# Fitting a nanobody to the helical face of a Nas2 domain

The chemical problem at this site is that greasy and charged side chains share one helical surface. A binder has to cover leucines, phenylalanines and a methionine while accommodating the arginines, glutamate and other polar groups beside them, which are costly to take out of water. The target is a Nas2 N-terminal domain-containing protein from Acariformes, and the binder is a nanobody (VHH).

Target sequence: MMSSDTANDRQQALRKELLDLNSQRSKLENDIKEWQSILASQSVGMNDSLVDNNGFPRNDIDIHQIRIARNKIICLNNDIKILMTQIEEKLFAFHDLAKSQDNTNDTNSHK

Starting nanobody: EVQLVESGGGLVQPGGSLRLSCAASGFTIDDYAVIGWVRRAPGKGEELVARLHVVVGLTSYADSVKGRFTISADISKNTAYLQMNSLRVEDTAVYYCAKSSNPSITRPNYFDYWGQGTLVTVSS

Co-folded model of the target and the binder:
Amino acid sequence: MMSSDTANDRQQALRKELLDLNSQRSKLENDIKEWQSILASQSVGMNDSLVDNNGFPRNDIDIHQIRIARNKIICLNNDIKILMTQIEEKLFAFHDLAKSQDNTNDTNSHK
Amino acid sequence: EVQLVESGGGLVQPGGSLRLSCAASGFTIDDYAVIGWVRRAPGKGEELVARLHVVVGLTSYADSVKGRFTISADISKNTAYLQMNSLRVEDTAVYYCAKSSNPSITRPNYFDYWGQGTLVTVSS
Repeated sequence: MMSSDTANDRQQALRKELLDLNSQRSKLENDIKEWQSILASQSVGMNDSLVDNNGFPRNDIDIHQIRIARNKIICLNNDIKILMTQIEEKLFAFHDLAKSQDNTNDTNSHK
Repeated sequence: EVQLVESGGGLVQPGGSLRLSCAASGFTIDDYAVIGWVRRAPGKGEELVARLHVVVGLTSYADSVKGRFTISADISKNTAYLQMNSLRVEDTAVYYCAKSSNPSITRPNYFDYWGQGTLVTVSS
């Protein structure tokens, strides 16, 4: 059983870690927006065809730039998924700690 | 005991704005909650319009309201808010504040506590 001061210190440490992780997530989302704007500037999404109706490579777009942007967006989305899992694990720990402090403060030593 | 009390609903013209409030008691929103705003329009099911995990400030919005609605919280008042701008007739609904004790951000939340709802009517 942790003391109230030790649990409070741990809760504050978790809050700091969570805010840092969320800042990292926000940076990744901004990076995705920048790559998405490159696609938007050529009116091409993630799944639009890069060939014309006759099967030739489109000449109205920069295919190399589009392929780079699509790859960056995929990689950044995967990084965000991992980061969200890490944030979730720490959120569960943070809330479990808050529940433990409430029980400790609320009742005398009954399990 | 956990209670959520909504206020701020009313009649507004299309293009107008409203701010809904959700005053919480029986828990601390900073320590414990995913707060959501859910709306129920006549003849339609529930739609989660906005969600906030208060500790991290992580938000999400339904596509139908993205860019027009903003969820926020004032921890010192233990109150969550929904700022609704550029309102449309389609936004007419009873709006409920809801709380989940499950802090998941990667899965749908099951809201276990609900307010009484506040009516928003958007009409010319």

All structures and binding outcomes here are computed, and none has been checked by experiment. Numbering runs sequentially along each chain and follows no antibody scheme.

At the start, the binder's Asp30 and Asp31 in CDR1 form salt bridges with target Arg15. CDR2 lies against target residues including Leu18, Asn22 and Leu91, while CDR3 covers the stretch from Met84 to His95 and hydrogen bonds to Glu88. This design is the first lead.

## Trial 1: Position 56

In terms of predicted binding, isoleucine in place of Val56 is an improvement over the starting design. This CDR2 residue still rests on target Leu18 and Asn22 and keeps its backbone hydrogen bond to Asn22, but now also reaches Leu91. The extra carbon plausibly fills hydrophobic space while preserving valine's beta branching. Binder Arg107 also gains a salt bridge with target Glu88. The variant becomes the current lead.

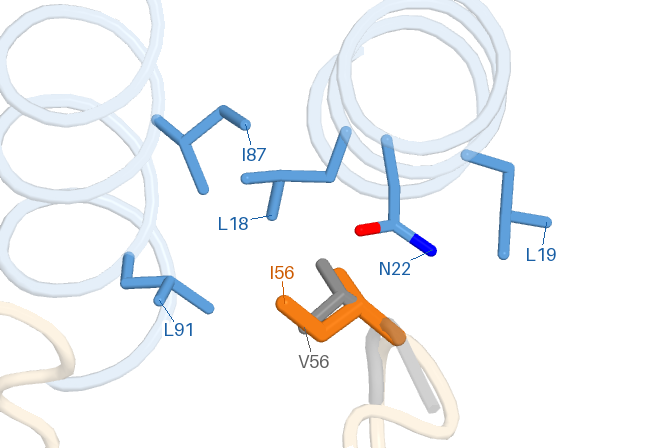
Isoleucine (orange) in place of Val56 (gray), with target Leu18, Asn22 and Leu91 in blue. Here and below, any dashes link polar atoms that lie close in one sampled model; some don't hold up in repeat predictions, and the text doesn't count them.

## Trial 2: Positions 32, 58, 104 and 107

The variant with aspartate in place of Tyr32, isoleucine in place of Leu58, lysine in place of Ser104 and asparagine in place of Arg107 is modelled as a severely compromised binder. It has no reliable bound structure, so only the old contacts offer clues. Ser104 and Arg107 both engage target Glu88 in the lead, and Tyr32 lies against target Ala98 and Lys99. Disturbing any of these could contribute.

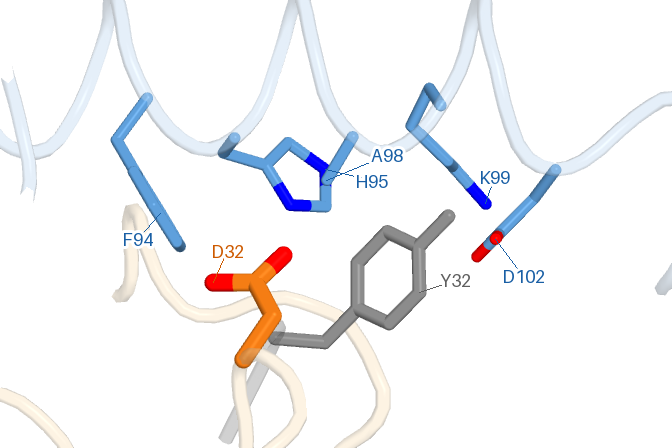
Aspartate in place of Tyr32, near target His95, Ala98 and Lys99.

## Trial 3: Positions 31, 32, 55 and 56

Consider leucine in place of Asp31, lysine in place of Tyr32, leucine in place of Val55 and histidine in place of Ile56, which together are predicted to worsen binding greatly. No dependable pose emerges. Leucine cannot keep Asp31's salt bridge with target Arg15, and histidine would bring a polar ring up to target Leu18 and Leu91, though neither effect is isolated.

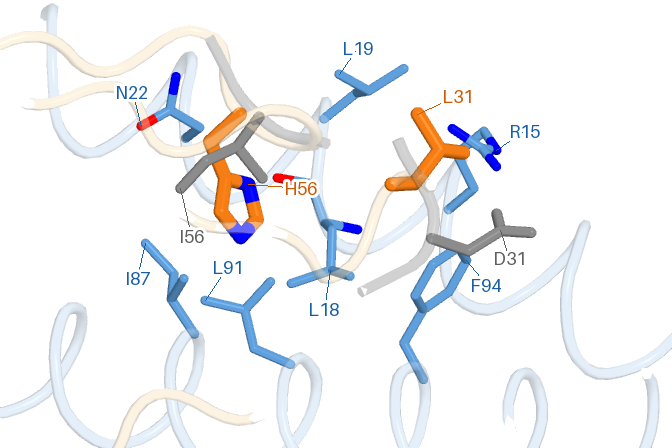
Histidine in place of Ile56 and leucine in place of Asp31, laid onto the earlier pose beside target Arg15, Leu18 and Asn22.

## Trial 4: Positions 30, 32, 56 and 101

If the binder takes glutamate in place of Asp30, methionine in place of Tyr32, tyrosine in place of Ile56 and phenylalanine in place of Ser101, binding is expected to go down sharply. The binder's placement becomes uncertain. Crowding is one possible reason, since aromatic rings arrive both where Ile56 meets target Leu18 and where Ser101's backbone hydrogen bonds to target His95.

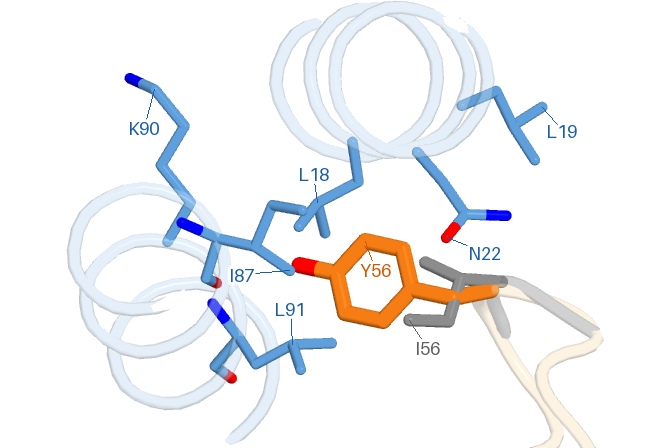
Tyrosine in place of Ile56, laid onto the earlier pose among target Leu18, Asn22 and Leu91.

## Trial 5: Position 58

In terms of computed binding, tryptophan in place of Leu58 is a step backward from the current lead. This CDR2 leucine only grazes target Arg25. An indole ring can in principle stack against arginine, but the variant gives no trustworthy complex, and the contacts leave the loss unexplained.

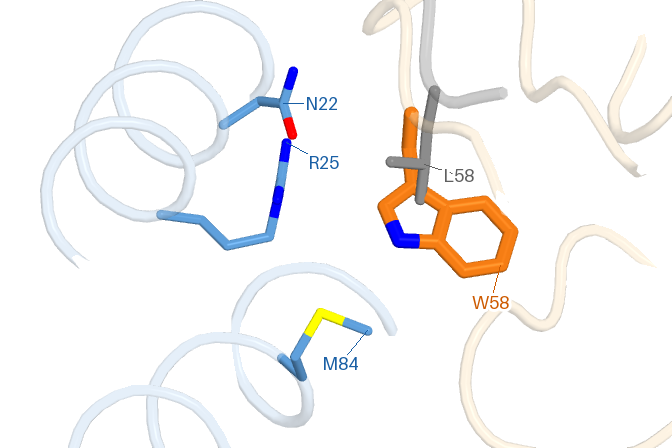
Tryptophan in place of Leu58, with target Asn22, Arg25 and Met84.

## Trial 6: Position 56

The variant with tryptophan in place of Ile56 is predicted to behave as a badly compromised binder. Where isoleucine fits against target Leu18, Asn22 and Leu91, tryptophan yields no credible pose. This replacement comes alone, so the loss belongs to position 56, probably because the rigid double ring is the wrong size and shape for that spot.

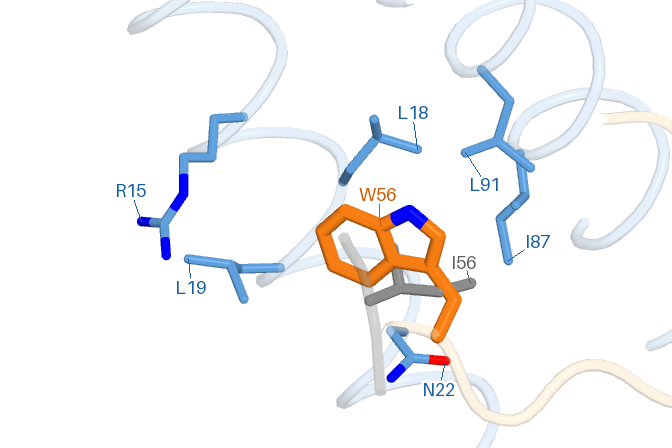
Tryptophan in place of Ile56, with target Leu18, Leu19, Asn22 and Leu91.

## Trial 7: Positions 31, 58, 102 and 103

Consider threonine in place of Asp31, glutamate in place of Leu58, phenylalanine in place of Asn102 and glycine in place of Pro103, which make modelled binding far worse. The new contacts cannot be read with confidence. In the lead, CDR3's Pro103 sits on target Leu91, Phe92 and His95, and glycine would remove that surface and loosen the loop. Losing the charge opposite target Arg15 may add to the cost.

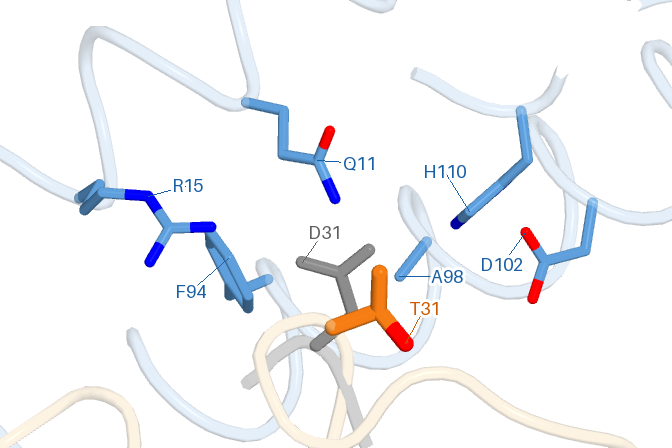
Threonine in place of Asp31, laid onto the earlier pose near target Gln11, Arg15 and Phe94.

## Trial 8: Positions 53, 58, 102 and 106

If the binder takes phenylalanine in place of His53, tryptophan in place of Leu58, aspartate in place of Asn102 and phenylalanine in place of Thr106, predicted binding goes up. Phe106 gives up threonine's side-chain hydrogen bond to target Glu88 but keeps the backbone one, and extends its packing from Met84 and Glu88 to Thr85. Trp58, unfavorable alone, now lies against target Arg25 and Met84. Phe53 still meets target Leu91, and binder Asp102 stays at the edge of target Phe92.

Better cover around Met84 may outweigh the losses elsewhere, as Ile56 leaves target Leu91 and Ser104 loosens from target Glu88 and Phe92. No single replacement can take the credit, and all four pass into the current lead.

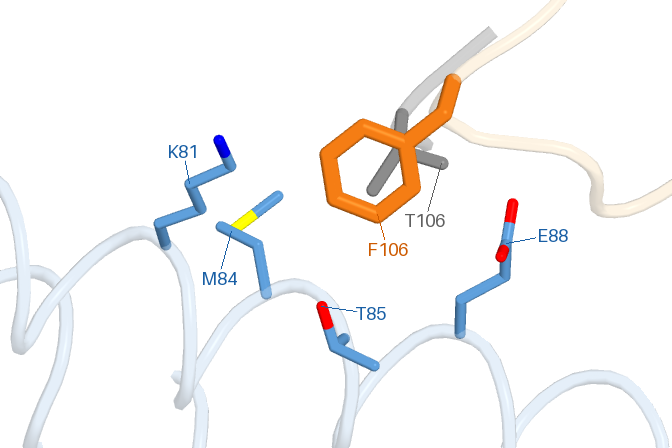
Phenylalanine in place of Thr106, with target Lys81, Met84, Thr85 and Glu88.

## Trial 9: Position 104

In terms of expected binding, tyrosine in place of Ser104 is a large step backward. The serine now only brushes target Glu88 and Phe92, yet the tyrosine variant finds no convincing pose. Wedged between binder Pro103 and Ile105, this position may need to stay small for the loop to seat.

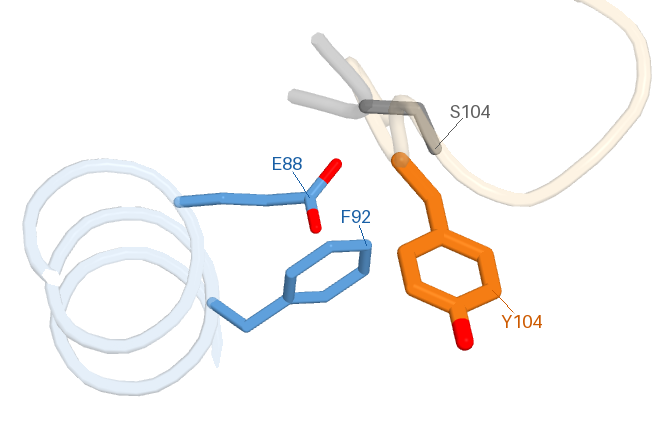
Tyrosine in place of Ser104, laid onto the earlier pose beside target Glu88 and Phe92.

## Trial 10: Position 32

The variant with histidine in place of Tyr32 is modelled as a binder about equivalent to the current lead. Tyrosine hydrogen bonds to target Gln11 and lies against Phe94, His95 and Ala98, whereas histidine merely skims His95. Those tyrosine contacts apparently bring little net benefit. The replacement is not carried forward.

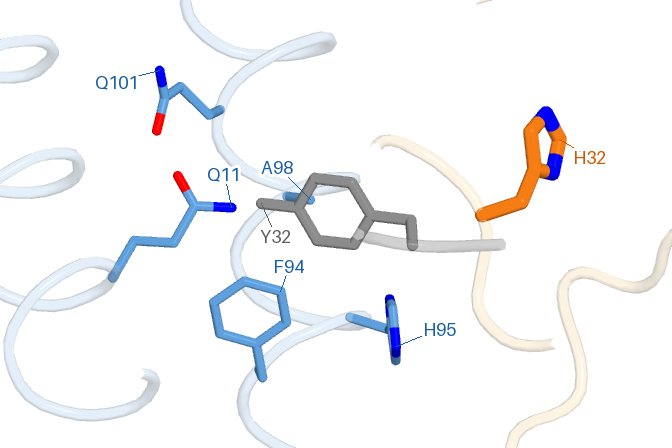
Histidine in place of Tyr32, with target Gln11, Phe94, His95 and Ala98.

## Trial 11: Position 56

Consider leucine in place of Ile56, which is computed to worsen binding greatly. Leucine still touches target Leu18 and Asn22, but its backbone hydrogen bond to Asn22 is gone. Binder Trp58 picks up target Asn22 and Ile87, while Phe106 loses target Thr85 and its backbone bond to Glu88. Since the two side chains are isomers, the likely issue is shape: moving the branch point seems to shift how both loops sit.

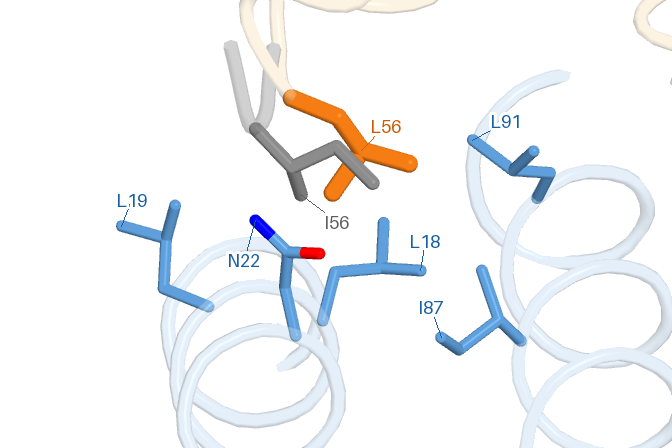
Leucine in place of Ile56, with target Leu18, Asn22 and Ile87.

## Trial 12: Positions 32, 105, 107 and 108

If the binder takes histidine in place of Tyr32, valine in place of Ile105, serine in place of Arg107 and arginine in place of Pro108, binding is predicted to fall steeply. No well-defined complex results. His32 is neutral alone, which points toward CDR3. Valine shortens a side chain resting on target Met84, Glu88 and Leu91, and Pro108 may shape the loop despite having no lasting target contact.

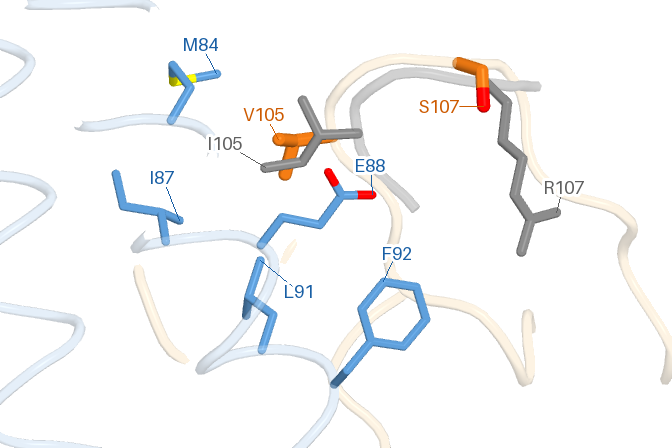
Valine in place of Ile105 and serine in place of Arg107, with target Met84, Glu88, Leu91 and Phe92.

## Trial 13: Position 58

In terms of predicted binding, leucine in place of Trp58 is neither a clear gain nor a clear loss. Leucine keeps contact with target Arg25 and Met84 and adds Asn22, while binder Val55 reaches target Arg15. This suggests that the gain in trial 8 does not depend on the indole. The current lead retains Trp58.

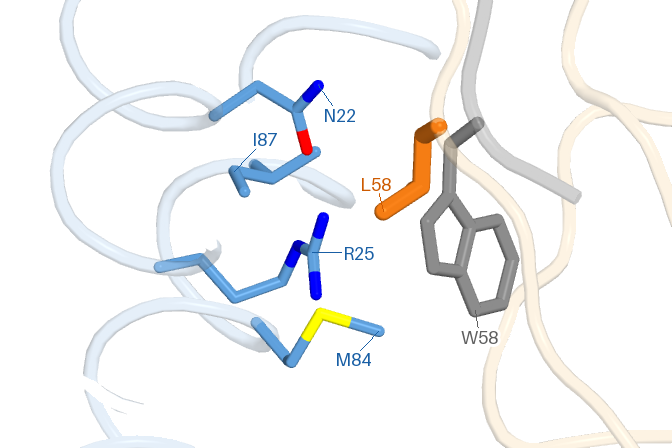
Leucine in place of Trp58, with target Asn22, Arg25 and Met84.

## Trial 14: Positions 31, 104, 105 and 107

The variant with asparagine in place of Asp31, aspartate in place of Ser104, tryptophan in place of Ile105 and phenylalanine in place of Arg107 is computed to be a much poorer binder. Its pose is unresolved. Asp104 would set a negative charge beside target Glu88, and Trp105 may overfill the space between target Met84 and Leu91, but the four effects cannot be separated.

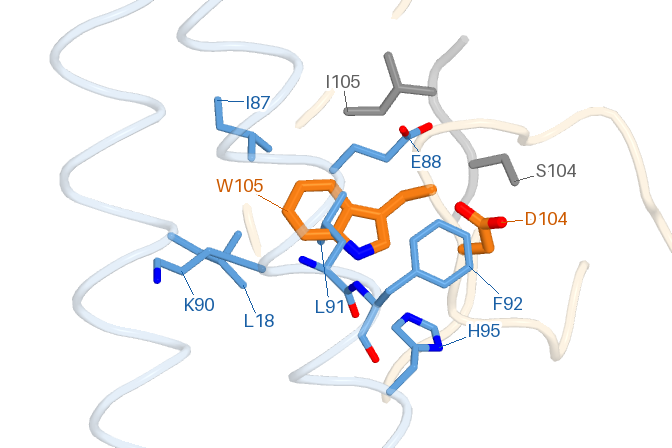
Tryptophan in place of Ile105 and aspartate in place of Ser104, laid onto the earlier pose by target Glu88, Leu91 and Phe92.

## Trial 15: Positions 32, 101, 103 and 105

Consider phenylalanine in place of Tyr32, arginine in place of Ser101, leucine in place of Pro103 and arginine in place of Ile105, which are expected to weaken binding severely. The nanobody cannot be placed reliably. Plausibly, CDR3 suffers from losing proline's rigidity and from carrying a charge where isoleucine meets target Met84 and Leu91.

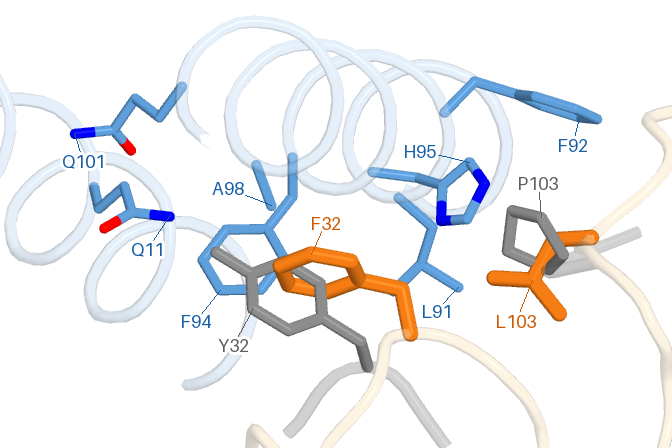
Phenylalanine in place of Tyr32 and leucine in place of Pro103, with target Leu91, Phe92, Phe94 and His95.

## Trial 16: Positions 30, 31, 32 and 112

If the binder takes glutamate in place of Asp30, tyrosine in place of Asp31, threonine in place of Tyr32 and glutamine in place of Asp112, modelled binding goes up. The contacts do not explain why. CDR1 gives up Asp31's salt bridge with target Arg15, Tyr32's hydrogen bond to target Gln11 and the packing of both, and the new residues only graze Arg15 or His95. Position 112 has no stable target contact before or after. All four replacements join the current lead.

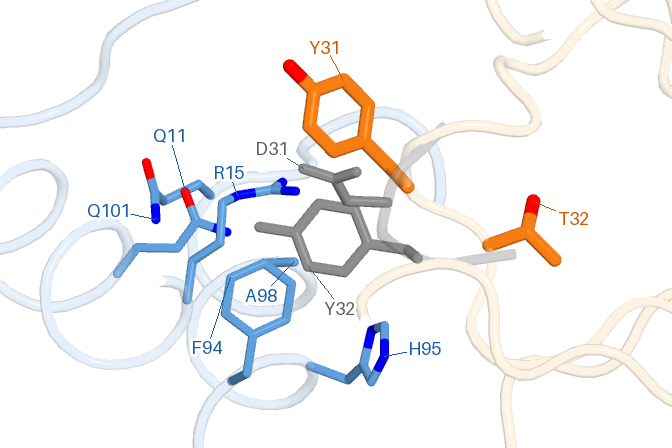
Threonine in place of Tyr32 and tyrosine in place of Asp31, with target Gln11, Arg15, Phe94 and His95.

## Trial 17: Positions 32, 58, 102 and 106

In terms of computed binding, combining histidine in place of Thr32, leucine in place of Trp58, serine in place of Asp102 and threonine in place of Phe106 is a long step backward. Thr106 regains a side-chain hydrogen bond to target Glu88 but leaves Met84 and Thr85, and Leu58 also misses Met84.

Although binder Ala33 parts from target His95, CDR1 gains contacts, including a salt bridge from Glu30 to target Arg15 and a hydrogen bond from His32 to the target's own Asp102. A reasonable inference is that these cannot make up for the reduced cover on Met84.

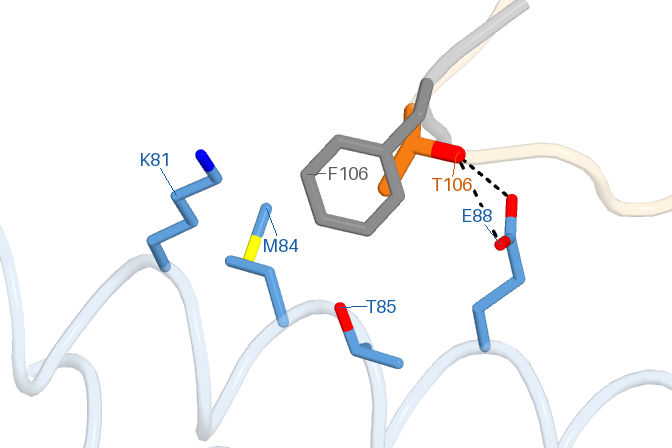
Threonine in place of Phe106, with target Met84, Thr85 and Glu88.

## Trial 18: Positions 31, 101, 103 and 104

The variant with phenylalanine in place of Tyr31, lysine in place of both Ser101 and Pro103, and alanine in place of Ser104 is predicted to be a heavily compromised binder. No settled pose is found. Lys103 is the natural suspect, since it trades a compact ring on target Leu91, Phe92 and His95 for a flexible charged chain, but it is not tested alone.

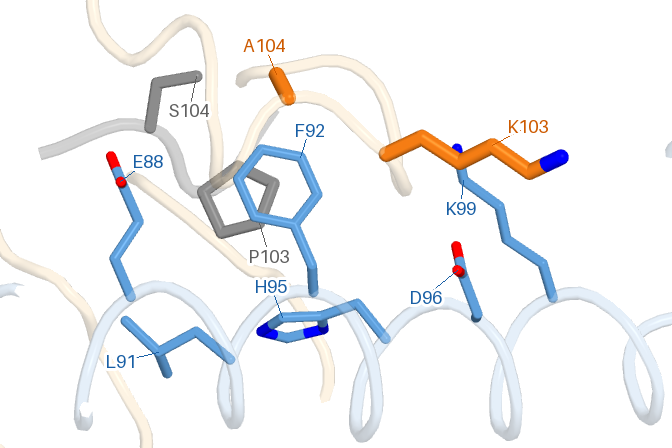
Lysine in place of Pro103 and alanine in place of Ser104, laid onto the earlier pose near target Glu88, Leu91, Phe92 and His95.

## The best design and what this target wants

The best design is the one from trial 16, which also carries the replacements from trials 1 and 8. Its predicted binding is far better than that of the start, with moderate confidence in the modelled interface.

Final nanobody: EVQLVESGGGLVQPGGSLRLSCAASGFTIEYTAVIGWVRRAPGKGEELVARLFVVIGWTSYADSVKGRFTISADISKNTAYLQMNSLRVEDTAVYYCAKSSDPSIFRPNYFQYWGQGTLVTVSS

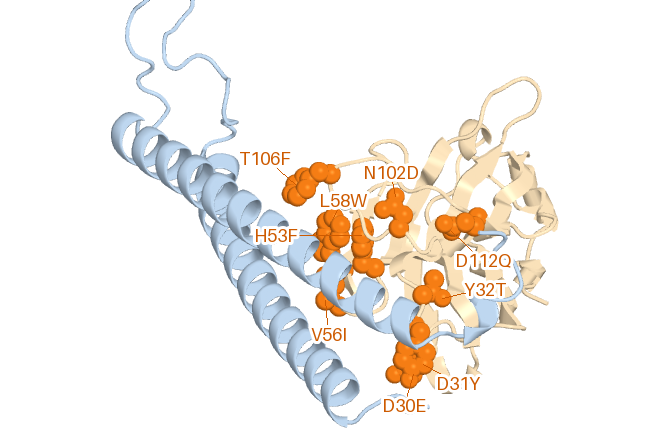
The whole final complex, with the target pale blue, the binder pale orange and side chains that differ from the start as orange spheres.

The predictions favor closely fitted hydrophobic side chains in CDR2 and CDR3, with backbone hydrogen bonds serving target Asn22 and Glu88. The clearest preference is isoleucine at binder position 56, against target Leu18 and Asn22. Valine does less well there, and leucine and tryptophan far less well.

In CDR3, the favored arrangement puts Pro103 on target Leu91, Phe92 and His95, Ile105 on Met84, Glu88 and Leu91, and Phe106 on Met84, Thr85 and Glu88, although the evidence for each comes from grouped replacements. Binder Phe53, Val55 and Ala33 add nonpolar cover on target Leu91, Phe94 and His95, respectively. Position 58, by target Arg25 and Met84, takes tryptophan or leucine alongside the other trial 8 replacements.

The predictions argue against tyrosine at binder position 104 and, more tentatively, against replacing Pro103 or putting charge or bulk at 105. They give little reason to protect the CDR1 salt bridges, and favor designs that keep target Met84 covered and the backbone bonds to Asn22 and Glu88 intact.